# Fitting a minibinder to cobalamin adenosyltransferase

A phenylalanine on a helix of bacterial cobalamin adenosyltransferase is touched by both ends of our starting binder's interface. Around this ring lie a tryptophan, a methionine and a pair of aspartates, so the site mixes oily surface with negative charge. The binder, a 90-residue miniprotein, meets it mainly with its first and third helices.

Target sequence: MKTINQLSISISECESMFVRAIEEAEKQGIGISLCVVDSSGVLKYFGRMDNAPLISIDISRKKAVTAIGFGMSTGEAWHDFIKDDPILNDGVVNIKDFILLGGGSPIVHDGNVIGAIGVSGGHYKQDEECVKAALNEL

Starting binder: RYERPAREFAASIRDPEEKAAFRAILESAAANEENGDELLKYLVRNQLKYRITGDADVPLRDPKWQELAKSLSPEAQEAVRRLIEVKRRQ

The two are predicted to dock like this:
Amino acid sequence: MKTINQLSISISECESMFVRAIEEAEKQGIGISLCVVDSSGVLKYFGRMDNAPLISIDISRKKAVTAIGFGMSTGEAWHDFIKDDPILNDGVVNIKDFILLGGGSPIVHDGNVIGAIGVSGGHYKQDEECVKAALNEL
Amino acid sequence: RYERPAREFAASIRDPEEKAAFRAILESAAANEENGDELLKYLVRNQLKYRITGDADVPLRDPKWQELAKSLSPEAQEAVRRLIEVKRRQ
């Protein structure tokens, strides 16, 4: 077998996710940036609310890149995985664009990752809620 | 607690044989009333170490995992061996 097929997220779904995320951001009184990368980690979509802080642009990208690269959400579970483990503790610190802050998640369709999303703009718990909204998981 | 990260991890595995082995272990761990959370935690943690280091034998070097894995179903314990074998071929 010399080739593979790989499903990747559509632009129309990215647009729908952004609409849902900004509805949640408005409920919480925050402005967000949202970044989506495809199943290969390549930038697919970016949206920024007018009131999103400038730093949220790059942080949203790092959250998406981390989530697609490792295949799991950013956030508190990482702390439990790396504490008391010198290999993980030292290893993750040196990975480019790695960020532990919650608000990054793989996008899963039928048991397969098709991309990843990152949201930044509020406290990382608020960013996580915007991700849940984007994924229809509220 | 760790079920969502484990299921995300399973969804990210592209090799069908690796994915099937990982899922078999995950389902046995998730069903384990006594050790489920710890099993899932160490399952994910050992996979992360494999992805960072390239060392397929990480579970064989983890005494805590080895003790926890005794509570997996016999099918899942075979899947642990199969997962190591698949990773060695990568």
């Amino acid at each position: 077998m010399k080739t593979i097929n790989q499903l990747s997220i559509s632009i129309s779904e990215c647009e729908s996710m952004f609409v849902r995320a900004i509805e949640e951001a408005e409920k919480q009184g925050i402005g967000i940036s949202l970044c989506v990368v495809d199943s290969s980690g390549v930038l697919k979509y970016f949206g920024r609310m007018d009131n999103a802080p400038l730093i949220s642009i790059d942080i949203s990208r790092k959250k998406a890149v981390t989530a697609i690269g490792f295949g799991m959400s950013t956030g508190e579970a990482w702390h439990d995985f790396i504490k008391d483990d010198p290999i993980l503790n030292d290893g993750v610190v040196n990975i480019k664009d790695f960020i532990l802050l919650g608000g990054g998640s793989p996008i899963v369709h039928d048991g397969n990752v098709i991309g990843a999303i990152g949201v930044s703009g509020g406290h990382y718990k608020q960013d996580e809620e915007c991700v849940k909204a984007a994924l229809n998981e509220l | 607690r760790y079920e969502r990260p484990a299921r995300e991890f399973a969804a990210s595995i592209r090799d069908p044989e690796e994915k099937a082995a990982f899922r078999a272990i995950l389902e046995s761990a998730a069903a384990n009333e006594e050790n489920g959370d710890e099993l899932l935690k160490y399952l994910v943690r050992n996979q992360l170490k494999y992805r960072i280091t390239g060392d397929a034998d990480v579970p064989l070097r983890d005494p805590k995992w080895q003790e926890l894995a005794k509570s997996l179903s016999p099918e899942a314990q075979e899947a642990v061996r199969r997962l190591i074998e698949v990773k060695r071929r990568q």

All structures and binding outcomes here are computational estimates, and none has been measured. Each candidate is made from, and compared with, the best design so far, called the parent. Substitutions are always in the binder and come in pairs, so their individual effects are usually uncertain.

## Around the target's Phe81

Candidate 1 is Tyr2→Ile + Leu48→Thr. The binder's Tyr2 hydrogen-bonds to target Asp80 and leans on Phe81, the central ring, while its Leu48 nestles against Met72, Trp78 and Phe81. Bearing these substitutions, the binder is predicted to bind less strongly, and the parent stays. Ile2 retains only Phe81, and Thr48 touches Phe70 and Trp78 but misses Met72 and Phe81. A lost hydrogen bond and poorer hydrophobic filling could both contribute.

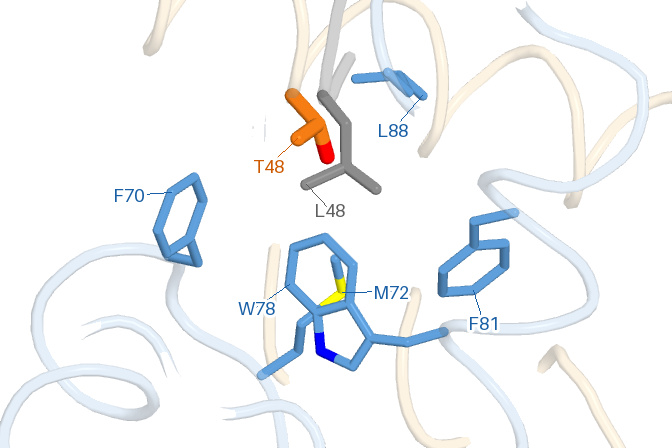
Leu48→Thr beside target Phe70, Met72, Trp78 and Phe81, with the old side chain gray, the new one orange and target residues blue. Dashes in these pictures mark polar contacts in a single prediction; the text goes by what most predictions agree on, which may be fewer bonds.

Candidate 2, Tyr2→Trp + Glu8→Asp, changes the same tyrosine and a glutamate that hydrogen-bonds to target Ser73, through both backbone and side chain, while touching Met72 and Pro106. In the presence of this pair, predicted binding appears diminished. Trp2 spreads over Ala77, Asp80 and Phe81 without a hydrogen bond, and Asp8 merely grazes the target. Aspartate keeps the charge but is probably too short to reach Ser73.

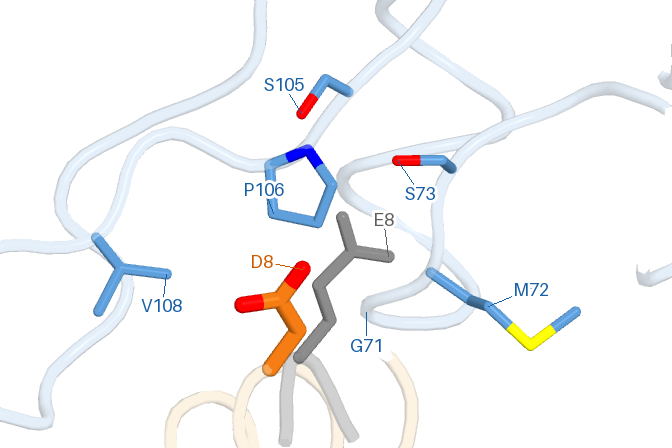
Glu8→Asp near target Met72, Ser73 and Pro106.

## The Phe70 side of the patch

Candidate 3 combines Lys19→Arg + Ile52→Val. Lys19 hydrogen-bonds to target Asn112 and the backbone of Gly111, and Ile52 rests against Phe70. Relative to the parent, the pair weakens the modelled association. Arg19 keeps Asn112 but loses Gly111, while Val52 trades Phe70 for Leu88. The missing backbone bond or the smaller hydrophobic side chain may be responsible.

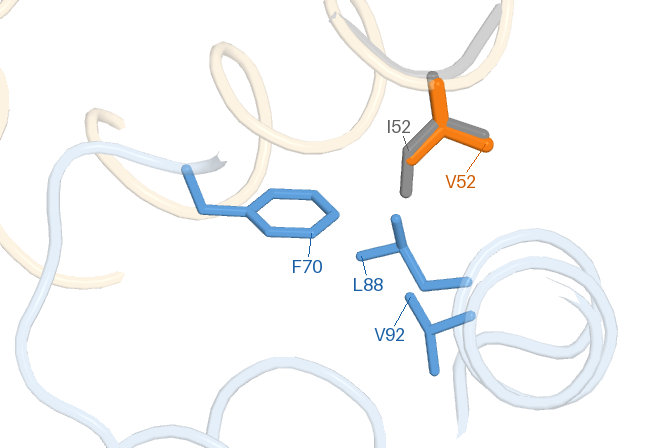
Ile52→Val with target Phe70, Leu88 and Val92.

Candidate 4, Leu48→Asp + Ile52→Asn, replaces the binder residues covering target Met72, Trp78, Phe81 and Phe70. With these in place, predicted binding falls sharply. The model cannot place the binder reliably, so there are no new contacts to read. Burying a charge and an amide against oily surface would mean shedding water with little in return, a likely explanation.

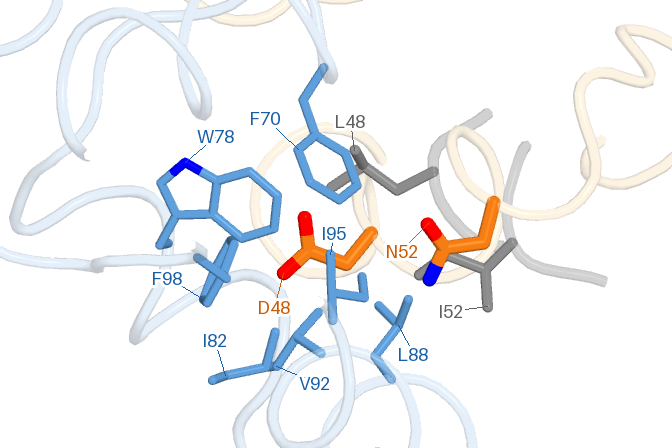
Leu48→Asp + Ile52→Asn laid onto the earlier design's pose, near target Phe70, Trp78, Leu88 and Ile95.

Candidate 5 is Ala11→Val + Leu48→Phe. Besides the leucine in that patch, it alters an alanine that touches target Val108 and Asn112 and forms a backbone hydrogen bond with Val113. This mutant should bind far less avidly than the parent, by the prediction. Again no dependable arrangement emerges. Both replacements are bulkier, so crowding is plausible at either site.

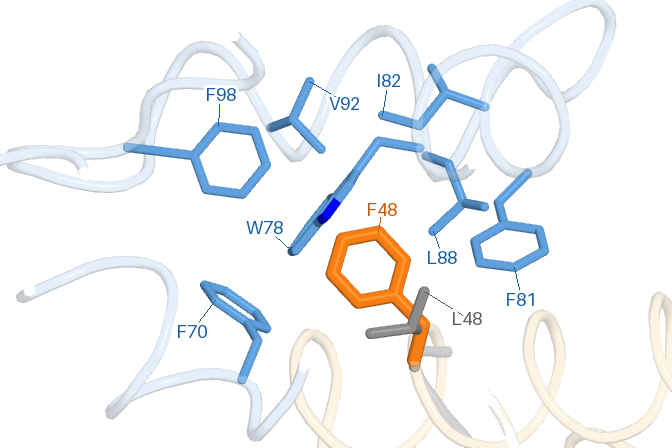
Leu48→Phe among target Phe70, Trp78, Phe81 and Leu88.

## The Gly71 loop and its neighbors

Candidate 6 carries Phe9→Val + Leu60→Ala. Phe9 touches target Met72 and bonds backbone to backbone with Gly71, whereas Leu60 makes no consistent contact. Bearing these substitutions, the binder is predicted to bind more strongly, and it becomes the parent. Val9 keeps both interactions, and the binder's Ser12 and Lys49 gain contacts with target Val113 and Ile87, respectively. A smaller residue at 9 may let the helix settle better, though an indirect effect of Ala60 is possible.

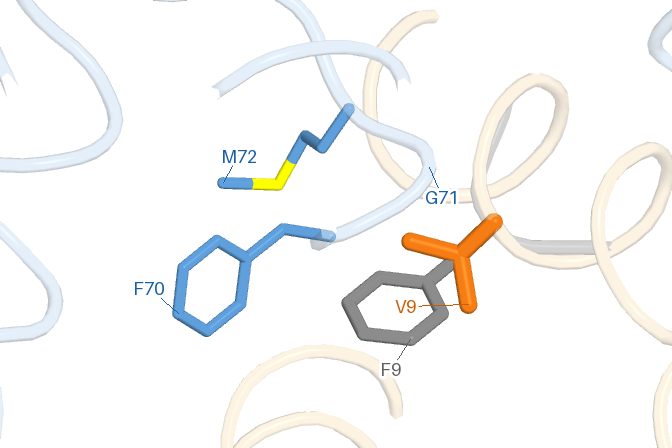
Phe9→Val beside target Phe70, Gly71 and Met72.

Candidate 7 is Tyr2→Arg + Leu48→Phe. Tyr2 still meets target Asp80 and Phe81, and Leu48 now touches Phe70 as well as Met72, Trp78 and Phe81. In the presence of this pair, computed binding appears greatly diminished. Arg2 forms a salt bridge with Asp80, but neither new residue touches Phe81. Uncovering that ring probably costs more than the charge pair returns.

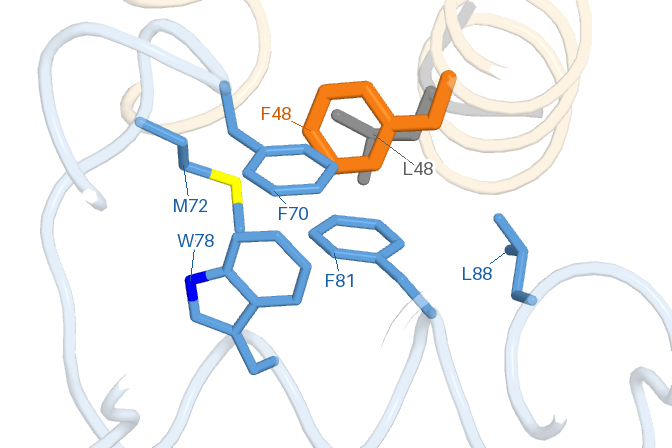
Leu48→Phe with target Phe70, Met72, Trp78 and Phe81.

Candidate 8 brings Arg14→Lys + Val44→Trp. Arg14 hydrogen-bonds to target Gln6 and the backbone of Ser39, and Val44 sits against Phe81. Relative to the parent, these changes severely weaken the predicted association. Lys14 only brushes Gln6. Trp44 reaches Met72, Ala77 and Phe81, but the binder's Tyr2 loses its packing and Val9 its bond to Gly71, suggesting that the large ring pushes the binder out of position.

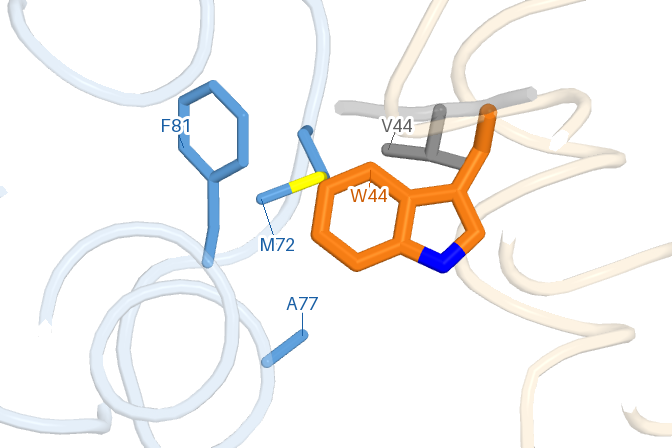
Val44→Trp against target Met72, Ala77 and Phe81.

## Along the third helix

Candidate 9 is Lys41→Phe + Ile52→Leu. The lysine lies against target Phe81 and the isoleucine against Phe70. With these substitutions in place, predicted binding rises, giving a new parent. Phe41 covers Asp80 and Phe81, while Leu52 leaves Phe70 for Ile87, Leu88, Gly91 and Ile95. The binder's Arg1 also gains a salt bridge to Asp80. Either substitution could help by burying more nonpolar surface.

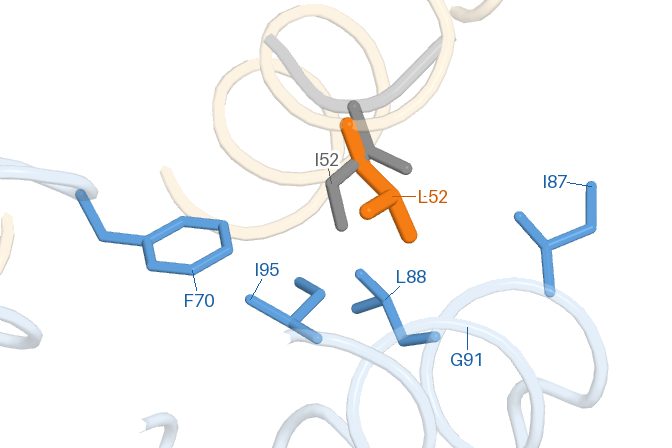
Ile52→Leu with target Phe70, Ile87, Leu88, Gly91 and Ile95.

## Ser73 and the acidic rim

Candidate 10, Glu8→Arg + Lys49→Arg, changes the partner of target Ser73 and a lysine that pairs with Asp85 while touching Ile87 and Leu88. The mutant is expected to bind much less avidly than the parent. Arg8 hydrogen-bonds to Ser73 and Ser105 and forms a salt bridge with Glu137, yet loses Met72 and the Ser73 backbone. Arg49 keeps its salt bridge but drops Ile87. The new polar contacts apparently cannot replace the original close fit.

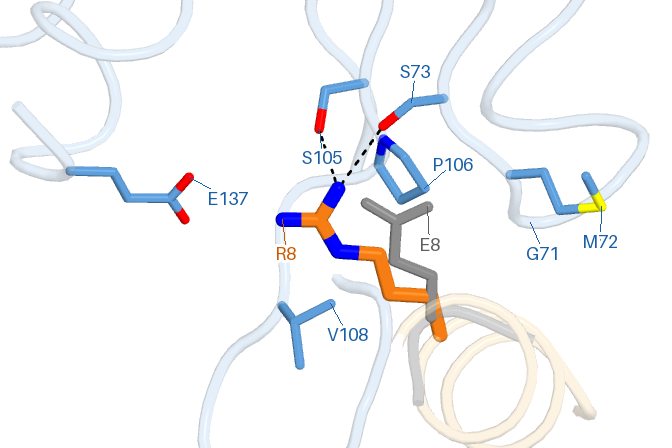
Glu8→Arg near target Met72, Ser73, Ser105 and Glu137.

Candidate 11 pairs Tyr2→Arg + Glu8→Leu, replacing residues that hydrogen-bond to target Asp80 and Ser73, respectively. Bearing both, the binder is predicted to bind far less strongly. Arg2 pairs with Asp80, but Arg1 loses its own bridge there. Leu8 touches only Pro106, and its lack of a polar tip for Ser73 likely adds to the loss.

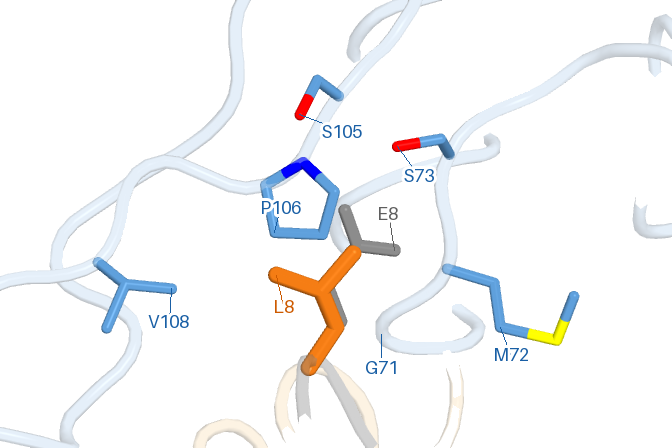
Glu8→Leu beside target Met72, Ser73 and Pro106.

Candidate 12 is Val9→Phe + Phe41→Tyr. Val9 meets target Gly71 and Met72, and Phe41 covers Asp80 and Phe81. In the presence of these substitutions, modelled binding appears sharply diminished. Tyr41 hydrogen-bonds to the Asp80 backbone, but Phe9 lacks the Gly71 bond and the binder's Leu48 loses Met72. Phenylalanine at 9 made that bond in the starting design, so any strain may depend on the surrounding substitutions.

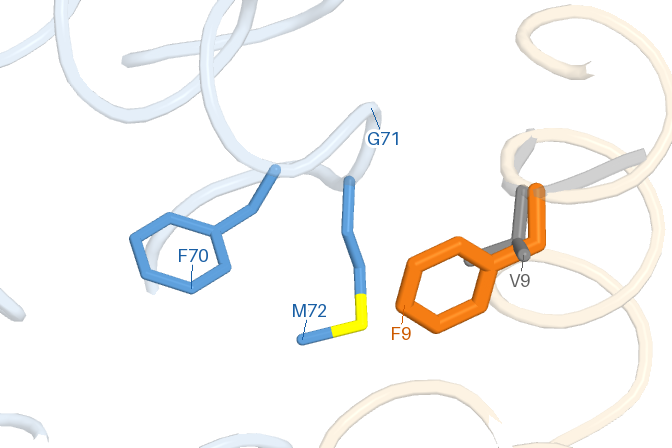
Val9→Phe near target Phe70, Gly71 and Met72.

Candidate 13, Glu8→Gln + Arg51→Gln, alters the residues bonded to target Ser73 and to the backbone of Phe70. Relative to the parent, the pair leaves the predicted association about the same, and the parent is retained. Gln8 preserves the Ser73 bonds and the Met72 and Pro106 contacts, while Gln51 only skims Phe70. Reach and hydrogen bonding seem to matter more than charge at 8, and the Arg51 bond looks dispensable.

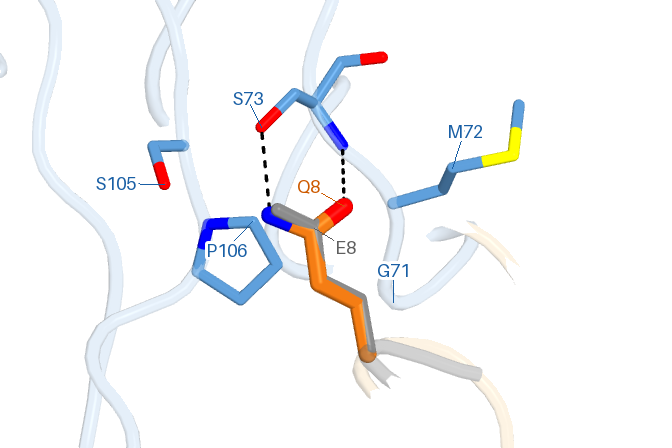
Glu8→Gln with target Met72, Ser73 and Pro106.

## From Asp80 across the aromatic patch

Candidate 14 is Arg1→Asn + Gln47→Met. Arg1 forms a salt bridge with target Asp80, and Gln47 has no regular partner on the target. With these in place, computed binding rises, and this design takes over as parent. Neither new residue makes a lasting contact and the salt bridge is gone, so the contacts do not explain the gain.

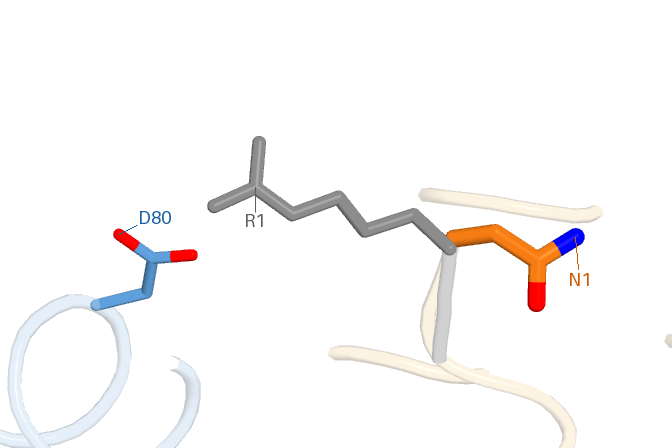
Arg1→Asn near target Asp80.

Candidate 15 introduces Pro5→Ala + Leu48→Pro. In this parent, Pro5 touches target Met72, and Leu48 spans Phe70, Met72, Trp78 and Phe81. The model says this mutant should bind far less avidly. Ala5 loses contact, and Pro48 reaches Phe70, Trp78 and Leu88 but neither Met72 nor Phe81. Proline cannot donate a backbone hydrogen bond, so it may also distort the third helix.

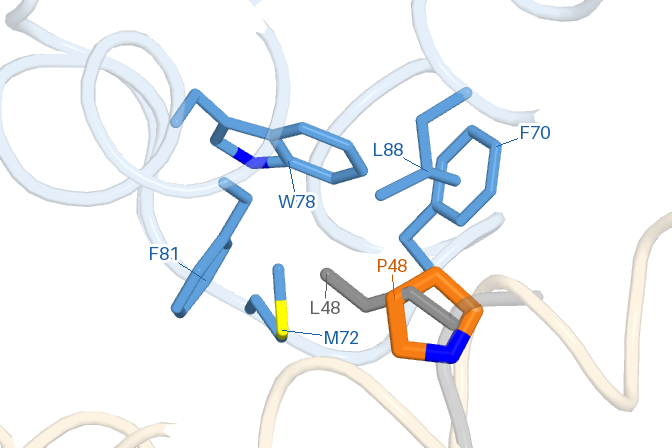
Leu48→Pro among target Phe70, Met72, Trp78, Phe81 and Leu88.

Candidate 16 is Val9→Leu + Arg45→Glu. Val9 holds its backbone bond to target Gly71, while Arg45 lies along Phe81 and Leu88 and forms a salt bridge with Asp85. Bearing these substitutions, the binder is expected to bind less strongly. Leu9 keeps the bond, but Glu45 loses Leu88 and puts a negative charge beside Asp85. Repulsion in place of attraction is the likeliest cause.

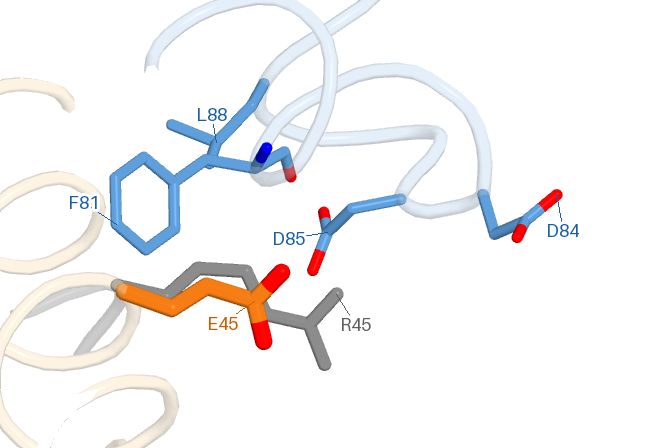
Arg45→Glu near target Phe81, Asp84, Asp85 and Leu88.

Candidate 17, Phe41→Met + Leu48→Tyr, changes the ring over target Asp80 and Phe81 and the leucine in the aromatic patch. In their presence, predicted binding appears much diminished. Met41 retains only Phe81. Tyr48 hydrogen-bonds to the Phe70 backbone but misses Phe81, and the binder's Leu52 loses Ile87 and Leu88. As with phenylalanine, a ring at 48 seems to be an awkward shape.

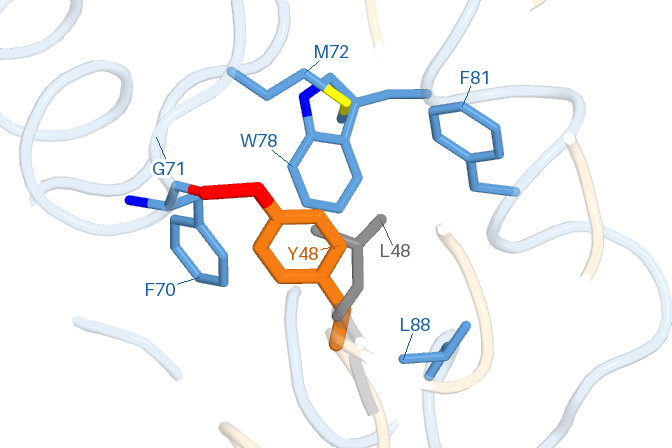
Leu48→Tyr with target Phe70, Met72, Trp78 and Phe81.

Candidate 18 is Pro5→Val + Lys19→His. Pro5 touches target Met72, and Lys19 bonds to Gly111 and Asn112. Relative to the parent, the pair weakens the computed association. Val5 keeps Met72 and adds Phe81, but His19 no longer engages the target. Histidine probably lacks the reach of lysine.

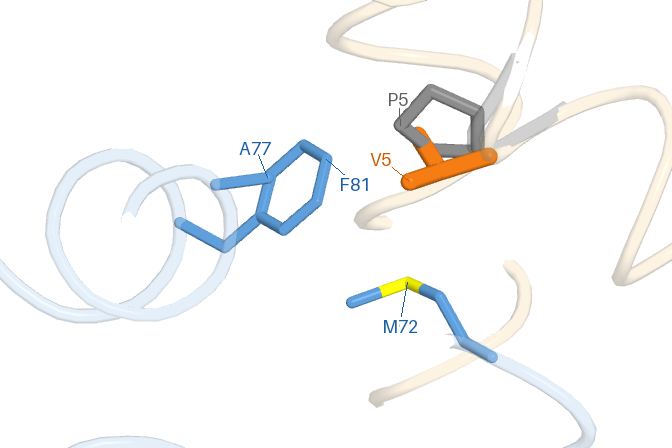
Pro5→Val beside target Met72, Ala77 and Phe81.

## The whole interface

The best design is candidate 14, which carries Arg1→Asn + Phe9→Val + Lys41→Phe + Gln47→Met + Ile52→Leu + Leu60→Ala. Its interface is modelled with confidence, and it is predicted to bind far better than the starting design.

Final binder: NYERPAREVAASIRDPEEKAAFRAILESAAANEENGDELLFYLVRNMLKYRLTGDADVPARDPKWQELAKSLSPEAQEAVRRLIEVKRRQ

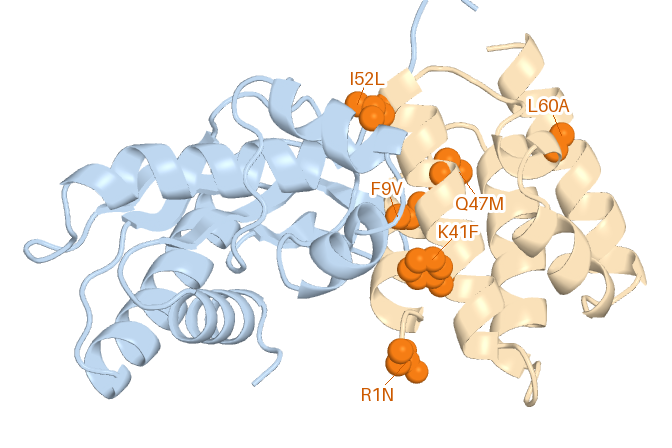
The final complex, with the target pale blue, the binder pale orange and side chains that differ from the start shown as orange spheres.

The predictions favor a close hydrophobic fit over the target's Phe70, Met72, Trp78 and Phe81. Leucine at binder position 48 is central, as every candidate replacing it fares worse, whether with a polar residue, a ring or proline. Around it, the preferred set is Tyr2, Phe41 and a compact Val44 on Phe81, with Leu52 reaching toward Ile87 and Ile95.

Along the first helix, the models favor a small residue at 9, backbone bonds to target Gly71 and Val113, and glutamate or glutamine at 8 to hold Ser73. At the edges, they favor long, positive side chains: Arg45 and Lys49 for target Asp85, Lys19 for Gly111 and Asn112, and Arg14 for Gln6 and Ser39.

Since the substitutions came in pairs, these preferences remain inferences. They argue against extra bulk at binder positions 11, 44 and 48, polar groups in the oily patch, negative charge facing target Asp85, and new salt bridges that come at the expense of a snug fit.